# Shaping a minibinder around a hydrophobic helix

How can a small protein cover a hydrophobic helical surface while accommodating the positive charges around it? That is the problem at this site on a Rhodobacterales protein of the polyketide cyclase / dehydrase and lipid transport family.

Target sequence: MKFSTRQDIDAPAAYVFERLSDFEGMERQAMRHGIEVARKAPQQGRGLGAGWRIRVPFRGKLRDVEAQVSEFDVPNAIAARAQSGGLDMLLSAELLALSPRRTRLTFGYDVRPRTLSARILVQSVKFAKNTFQKRFERRVTRFCEAVAEDYAGAPRP

Starting minibinder, 85 residues: MSEEKEKKLFKFAKEKLEKNGESLLEAYADPDIPDHLAMGILIIGAAYRESGGDEEKFKEKLREYLKNFPKAEEALEKYLEELDE

The predicted pose of the binder on its target:
């Protein structure tokens, strides 16, 4: 089951890529919202091999999510794989420089069940796919707007 | 599970999902719903989706799934009995 959105950002591709790869900032934001996030040893940076153990509350229990960066092609693409409860997820961001100060972002995620119970979950979610797509698009739009605002307001040498 | 109960589950899924495509997922996510009943709710949603709204295909898919989830089947039967009050 796939979700995808494509949005243009008034910022250079390298700038957008830096914001997409700000893993430390994303970790801080997740922790502010009560999500437990820890780096998997031994990786402590950005790029291939960066990985996390994440704990998300669901149905009164903490659910484990393991994630790792699987593609890190500066400034063109980032991908991460995640696994939880018999679900495999691929998150991908691709950047195309439209001009020196304008970038097209294609962001998507693909959810693939490995177990019978995960397959049943995915089938049930399909009744609400349009709602999840709209929520996904809004979150990507907010990110893109924040990146463009930060770029426009950044100090120039 | 009897054919009568399967028909009731088909009608339940049809009414809930025609009103709100998220309705069964909202119930599934509710921590106050017992785990085995929550799994049962997820199964009837998936069986209904795969049936395309056809009652006989729904019953077939429901039976196929419930073979692997006997406690969810038990929870669904108990839930249906409570609704007949």
């Amino acid at each position: 089951m796939k979700f995808s959105t494509r949005q243009d950002i008034d910022a250079p591709a390298a700038y957008v890529f830096e914001r997409l790869s700000d893993f430390e900032g994303m970790e801080r934001q997740a922790m502010r919202h009560g999500i437990e996030v820890a780096r998997k040893a031994p990786q402590q940076g950005r790029g291939l091999g960066a990985g996390w153990r994440i704990r998300v509350p669901f149905r009164g229990k903490l659910r484990d999510v393991e994630a790792q960066v699987s593609e890190f092609d500066v400034p063109n693409a980032i991908a991460a794989r995640a696994q939880s409860g018999g679900l495999d997820m691929l998150l991908s961001a691709e950047l195309l420089a439209l001009s020196p100060r304008r970038t097209r972002l294609t962001f998507g995620y693909d959810v693939r069940p490995r177990t019978l119970s995960a397959r049943i979950l995915v089938q049930s979610v399909k009744f609400a796919k349009n709602t999840f797509q709209k929520r996904f698009e809004r979150r990507v739009t907010r990110f893109c707007e924040a990146v463009a605002e930060d770029y426009a307001g950044a100090p120039r040498p | 599970m009897s054919e009568e109960k399967e028909k009731k589950l088909f009608k339940f899924a049809k009414e809930k999902l025609e009103k709100n495509g998220e309705s069964l997922l909202e119930a599934y996510a509710d921590p106050d719903i017992p785990d085995h009943l929550a799994m049962g709710i997820l199964i009837i949603g998936a069986a209904y989706r795969e049936s395309g709204g056809d009652e006989e295909k729904f019953k077939e898919k429901l039976r196929e799934y419930l073979k692997n989830f006997p406690k969810a089947e038990e929870a669904l039967e108990k839930y249906l009995e409570e609704l007949d009050e």

Every structure and outcome here comes from prediction, with nothing measured. Each design changes the working design, meaning the best binder so far.

## Pro31 to Tyr, Leu42 to Phe, Ala46 to Tyr, Tyr65 to Met

Q: What comes of adding rings at 31, 42 and 46 while removing one at 65?

A: Predicted affinity is far lower. Originally, Pro31 touches target Arg59, while Leu42, Ala46 and Tyr65 surround target Ile120. Crowding is plausible, but the variant cannot be placed reliably and no single change can be blamed.

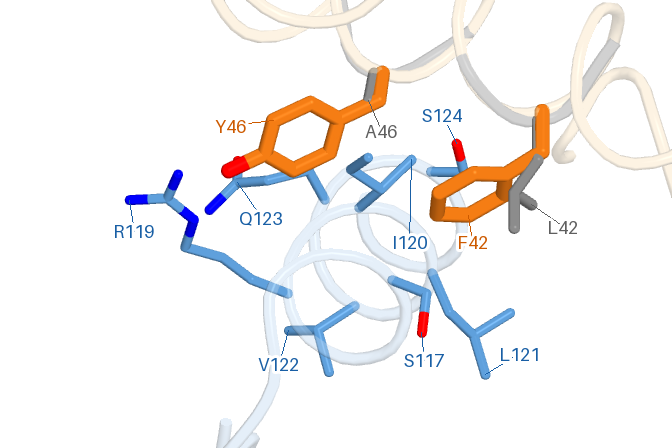
Leu42 to Phe and Ala46 to Tyr, overlaid on the earlier pose near target Ile120, with old side chains gray, new ones orange and target residues blue. Only one of the repeated predictions is pictured each time, with dashes for its possible hydrogen bonds; a bond that most other predictions lack is treated as absent in the text.

## Glu22 to Phe, Leu25 to Phe, Ala29 to Gly, Arg49 to Glu

Q: How do phenylalanines at 22 and 25 fare alongside Gly29 and Glu49?

A: The modelled interaction gets weaker. Leu25 normally lies against target Val125 and Phe132, and Ala29 against target Phe58. Their replacements may fit poorly, though the new arrangement is too uncertain to tell.

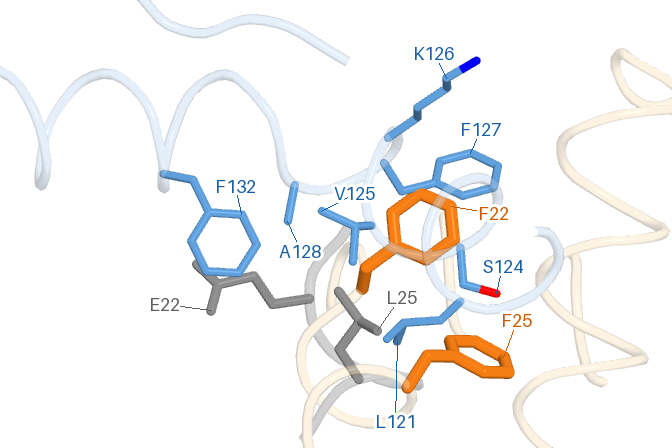
Glu22 to Phe and Leu25 to Phe, overlaid on the earlier pose near target Val125 and Phe132.

## Glu22 to Gln, Ile33 to Gln, Met39 to Tyr, Phe69 to Ile

Q: What about glutamines at 22 and 33, with Tyr39 and Ile69?

A: This design is much less likely to bind, by the model. Met39 and Phe69 originally cover target Ser117 and Ile120. Reshaping both could spoil that packing, but no dependable structure confirms it.

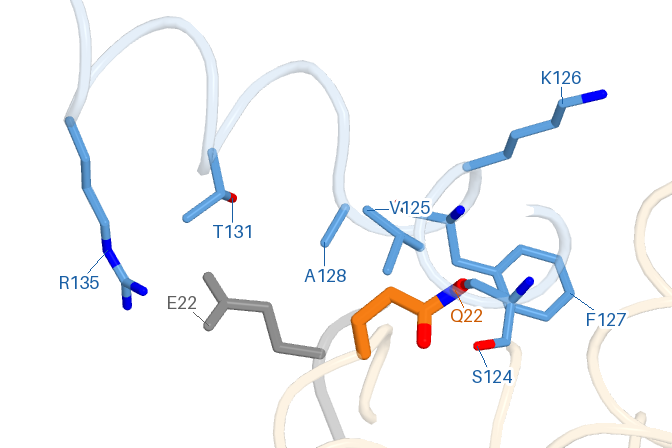
Glu22 to Gln near target Thr131 and Arg135.

## Leu42 to Ser

Q: What does a small, polar serine do at 42?

A: It is expected to reduce affinity. Leu42, in binder helix 3, rests against target Ile120 and Leu121. The new geometry is uncertain, but serine probably offers these hydrophobic neighbours too little nonpolar surface.

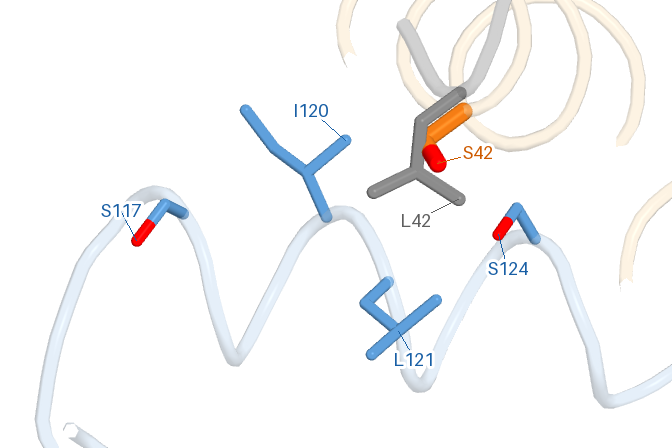
Leu42 to Ser near target Ile120 and Leu121.

## Glu22 to Ile

Q: What happens when isoleucine replaces the charged Glu22?

A: Predicted affinity is about the same, and Glu22 stays. A hydrogen bond to target Thr131 and a salt bridge to target Arg135 disappear. Isoleucine still touches target Ala128 and reaches target Phe132, so hydrophobic packing may compensate.

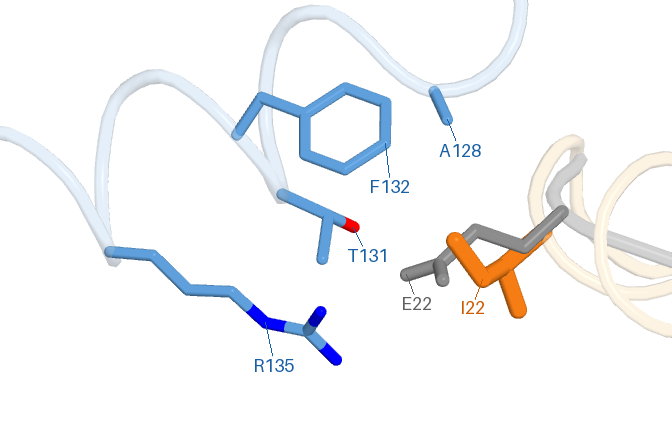
Glu22 to Ile near target Ala128, Thr131, Phe132 and Arg135.

## Ala27 to Ile, Asp30 to Pro, Asp35 to Ser, Tyr48 to Phe

Q: How does the binder respond to Ile27, Pro30, Ser35 and Phe48 together?

A: Predicted binding is far weaker. Beforehand, Asp35 forms salt bridges with target Arg59 and Lys61, and Asp30 makes a backbone hydrogen bond to that arginine. Losing these acids may matter, although the combined changes and an unreliable pose leave the cause open.

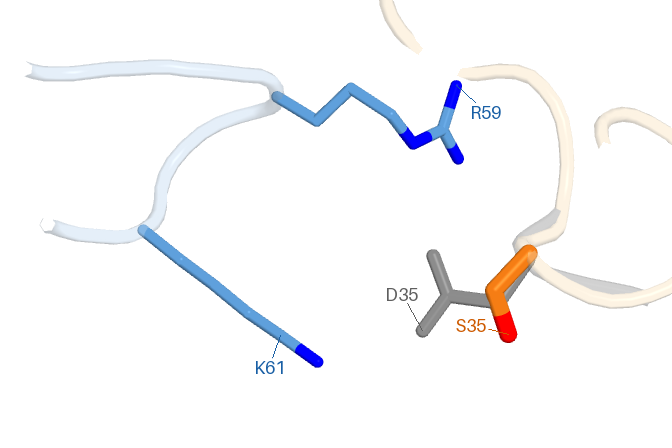
Asp35 to Ser, overlaid on the earlier pose near target Arg59 and Lys61.

## Pro34 to Leu

Q: What follows from putting leucine at loop position 34?

A: The modelled interaction gets much weaker. Pro34 only grazes target Arg59, and the variant has no trustworthy placement, so contacts offer little explanation. Proline's rigidity may shape the loop through which binder Ile33 and Asp35 reach that arginine.

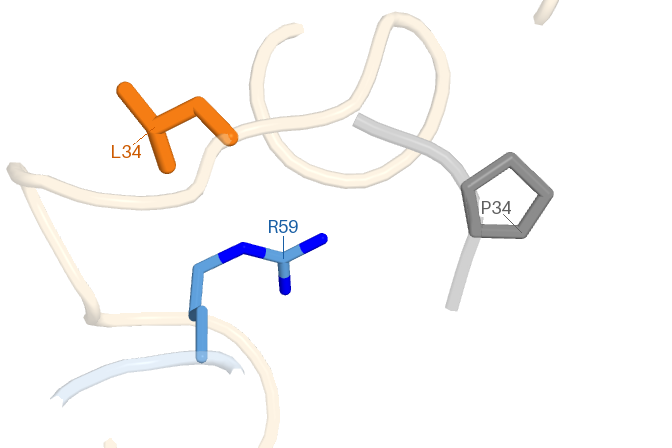
Pro34 to Leu, overlaid on the earlier pose near target Arg59.

## Gly21 to Pro

Q: What if flexible Gly21 becomes proline?

A: Predicted affinity is higher, and Pro21 enters the working design. Glycine hardly reaches target Phe127 and Ala128, whereas proline settles against both. Added surface or a stiffer loop may outweigh the lost hydrogen bond between binder Glu22 and target Thr131.

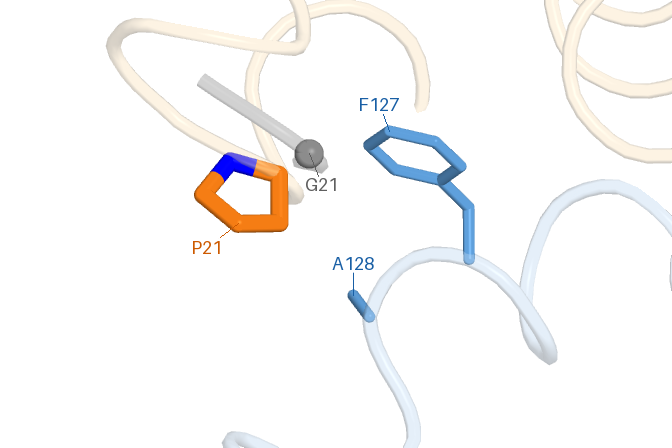
Gly21 to Pro near target Phe127 and Ala128.

## Ala46 to Gly

Q: How does trimming Ala46 to glycine play out?

A: Predicted binding is weaker. Alanine meets target Ile120 and Gln123, while glycine merely brushes target Gln123 and Ser124. Binder Tyr28 and Leu42 also lose some packing. The methyl group probably fills space and steadies the helix.

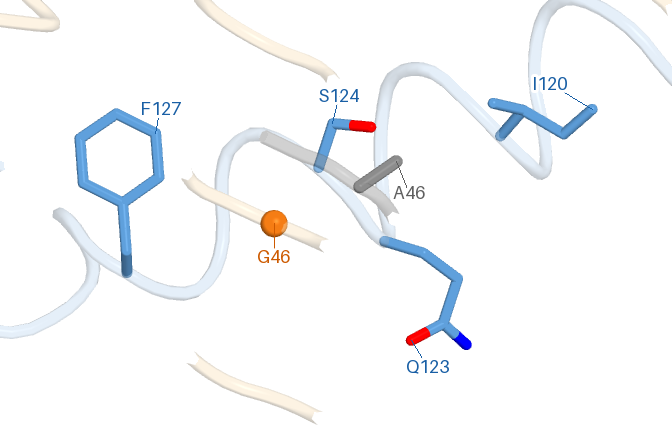
Ala46 to Gly near target Ile120, Gln123 and Ser124.

## Glu85 to Gln

Q: What is the effect of a neutral glutamine at the binder's tail?

A: Predicted affinity is essentially unchanged, so the change is set aside. Neither residue holds a lasting target contact, although binder Leu42 slips away from target Ser124.

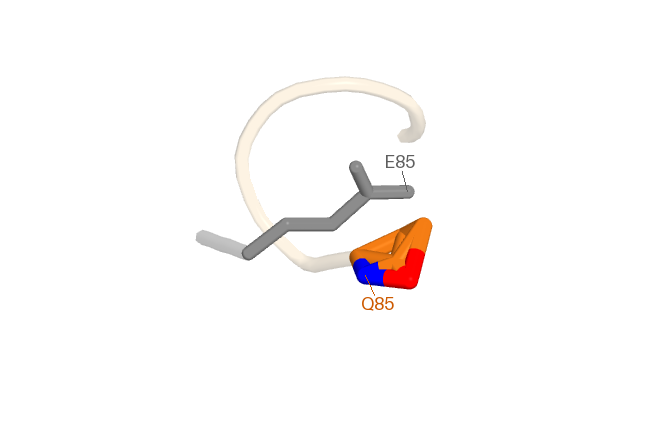
Glu85 to Gln, with no target residue close enough to draw.

## Asn68 to Glu

Q: What does glutamate do at 68, in binder helix 4?

A: It is expected to enhance affinity and is carried forward. Both side chains touch target Leu116, so contacts do not explain the gain. Glutamate's greater preference for helices is one possibility.

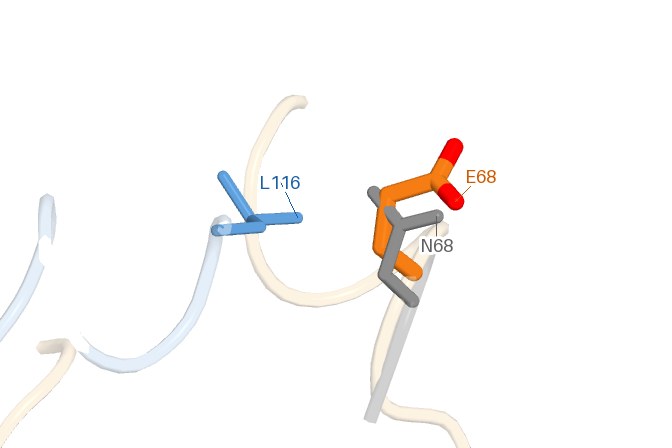
Asn68 to Glu near target Leu116.

## Ala29 to Val

Q: How does valine compare with alanine at 29?

A: The model makes this design less likely to bind. Both residues meet target Phe58, but binder Pro21 loses target Ala128 to binder Glu22, and binder Leu25 leaves target Ser124. The branched side chain may nudge binder helix 2 out of position.

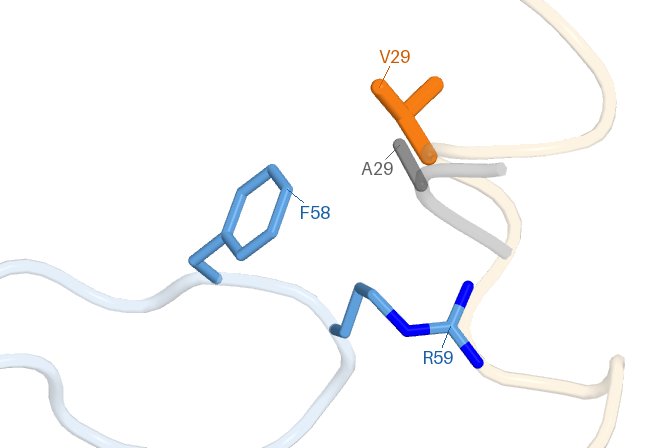
Ala29 to Val near target Phe58 and Arg59.

## Lys11 to Glu, Pro21 to Asn, Arg49 to Asn, Glu85 to Gln

Q: What do asparagines at 21 and 49 do alongside Glu11 and Gln85?

A: Predicted binding is stronger, and all four changes join the working design. Asn21 preserves packing with target Phe127 and Ala128 and adds a hydrogen bond to target Thr131. Asn49 removes a positive charge beside target Lys126, keeps a hydrogen bond to target Gln123 and adds one to its backbone. Binder positions 11 and 85 make no persistent contact. The asparagines are plausible contributors, but neither is tested alone.

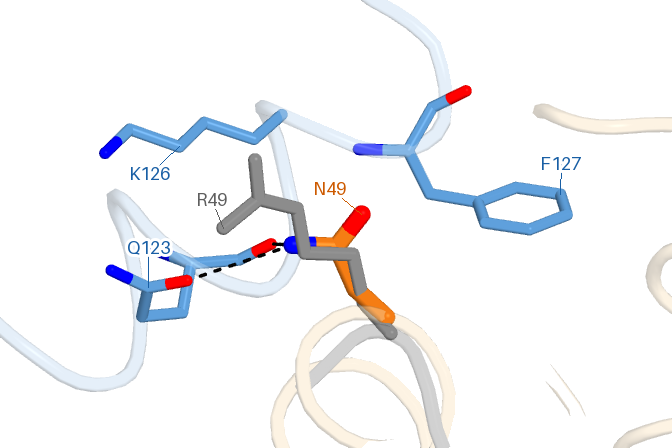
Arg49 to Asn near target Gln123, Lys126 and Phe127.

## Ala46 to Val

Q: What if Ala46 grows into valine?

A: Predicted affinity is lower. Valine retains target Gln123 and Ser124 but loses target Ile120. Binder Leu17 and Asn21 leave target Phe127, and Asn21 loses its hydrogen bond. Since glycine also fares worse, this space seems sized for alanine.

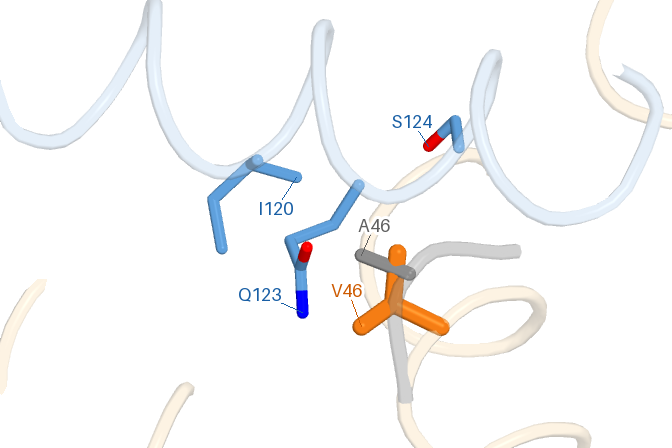
Ala46 to Val near target Ile120, Gln123 and Ser124.

## Leu42 to Ile

Q: How does leucine's isomer fare at 42?

A: The modelled interaction holds about level, and Leu42 stays. Isoleucine still covers target Ile120 and Leu121, though it loses target Ser124 and binder Tyr65 leaves target Leu116. Set beside serine, this suggests that hydrophobic bulk matters more than exact branching.

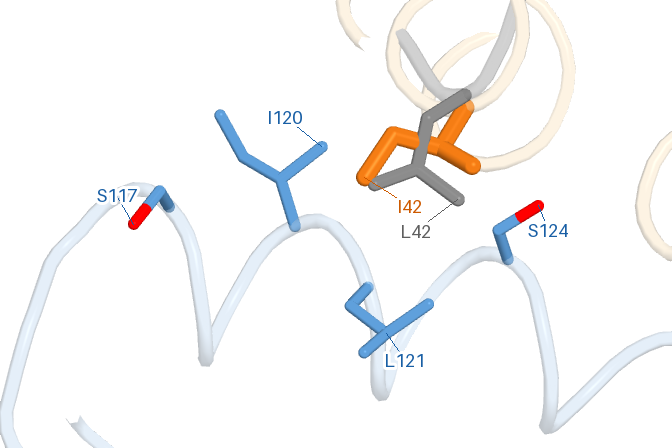
Leu42 to Ile near target Ile120, Leu121 and Ser124.

## Lys7 to Glu, Glu22 to Leu, Leu25 to Phe, Ala29 to Gly

Q: What results from combining Glu7, Leu22, Phe25 and Gly29?

A: Together they are expected to reduce affinity. Leu22 trades the salt bridge for packing, Phe25 reaches target Leu121, and Gly29 nearly loses target Phe58. Binder Leu17 and Tyr48 also release target Phe127. New hydrogen bonds from binder Asn21 and Asn49 to the target's backbone apparently cannot compensate.

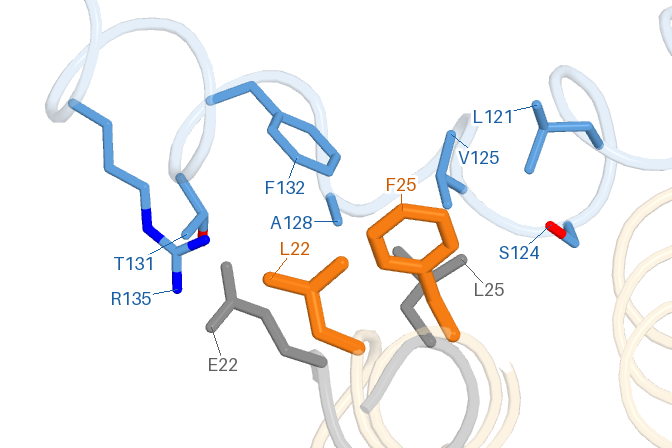
Glu22 to Leu and Leu25 to Phe near target Leu121, Phe132 and Arg135.

## Tyr65 to Trp

Q: What does tryptophan's larger ring system do at 65?

A: Predicted binding is weaker. Both residues lie against target Leu116 and Ile120, so the contacts leave this unexplained.

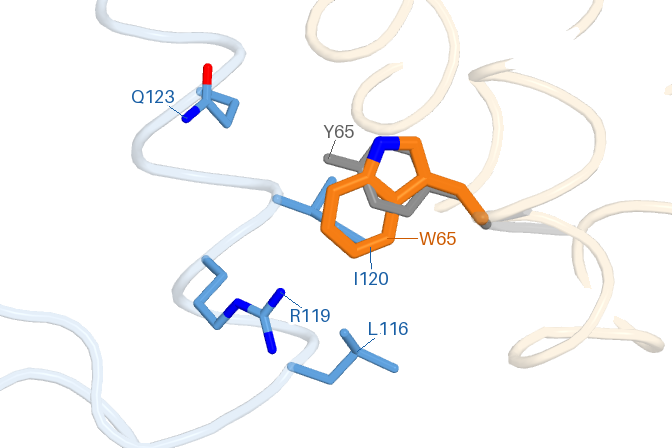
Tyr65 to Trp near target Leu116 and Ile120.

## Leu25 to Tyr, Ile33 to Leu, Gly45 to Ala, Glu50 to Asp

Q: How do Tyr25, Leu33, Ala45 and Asp50 perform together?

A: Predicted affinity is far lower. Tyr25 loses target Ser124 and Phe132, and the shorter Asp50 scarcely reaches target Gln123. Leu33 preserves the backbone hydrogen bond to target Arg59. Ala45 now presses on target Ser124, perhaps displacing the helix, since binder Leu42 loses target Ile120. The individual effects cannot be separated.

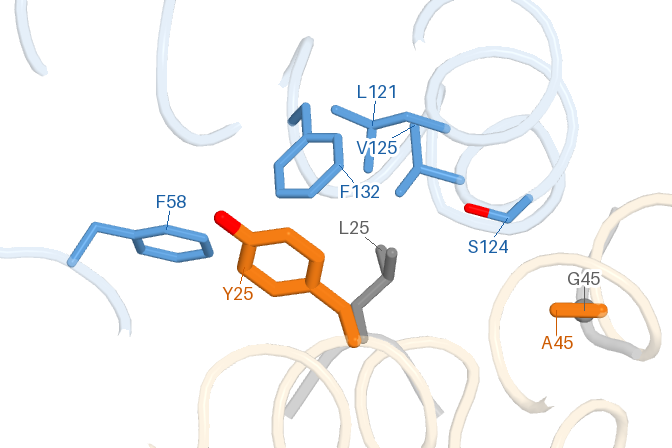
Leu25 to Tyr and Gly45 to Ala near target Ser124, Val125 and Phe132.

## The resulting binder

The best design carries Lys11 to Glu, Gly21 to Asn, Arg49 to Asn, Asn68 to Glu and Glu85 to Gln. Its predicted binding is far stronger than the starting design's, and its interface is confidently modelled.

Final sequence: MSEEKEKKLFEFAKEKLEKNNESLLEAYADPDIPDHLAMGILIIGAAYNESGGDEEKFKEKLREYLKEFPKAEEALEKYLEELDQ

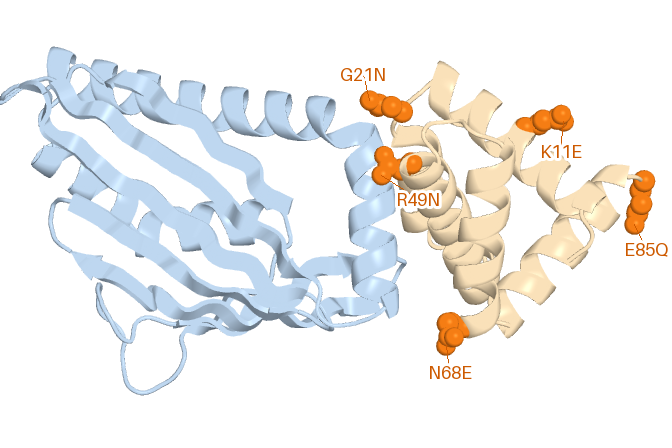
The whole final complex, with the target pale blue, the binder pale orange and side chains that differ from the start as orange spheres.

## What this target wants

The predictions favor a closely fitted hydrophobic surface over target Leu116, Ile120 and Leu121. In the binder, that means leucine or isoleucine at 42, alanine at 46 and tyrosine over tryptophan at 65, flanked by Met39, Ile43 and Phe69. Binder Leu25 and a small Ala29 extend the cover to target Phe132 and Phe58.

At the rim, the favored binder has Glu68 and hydrogen-bonding asparagines at 21 and 49. It also keeps Pro34 and the acidic Asp35 near target Arg59 and Lys61. Binder position 22 accepts either glutamate or isoleucine.

The predictions argue against serine at binder position 42, glycine at 46, valine at 29 or 46, and leucine in place of Pro34, even though that proline has little direct contact with the target.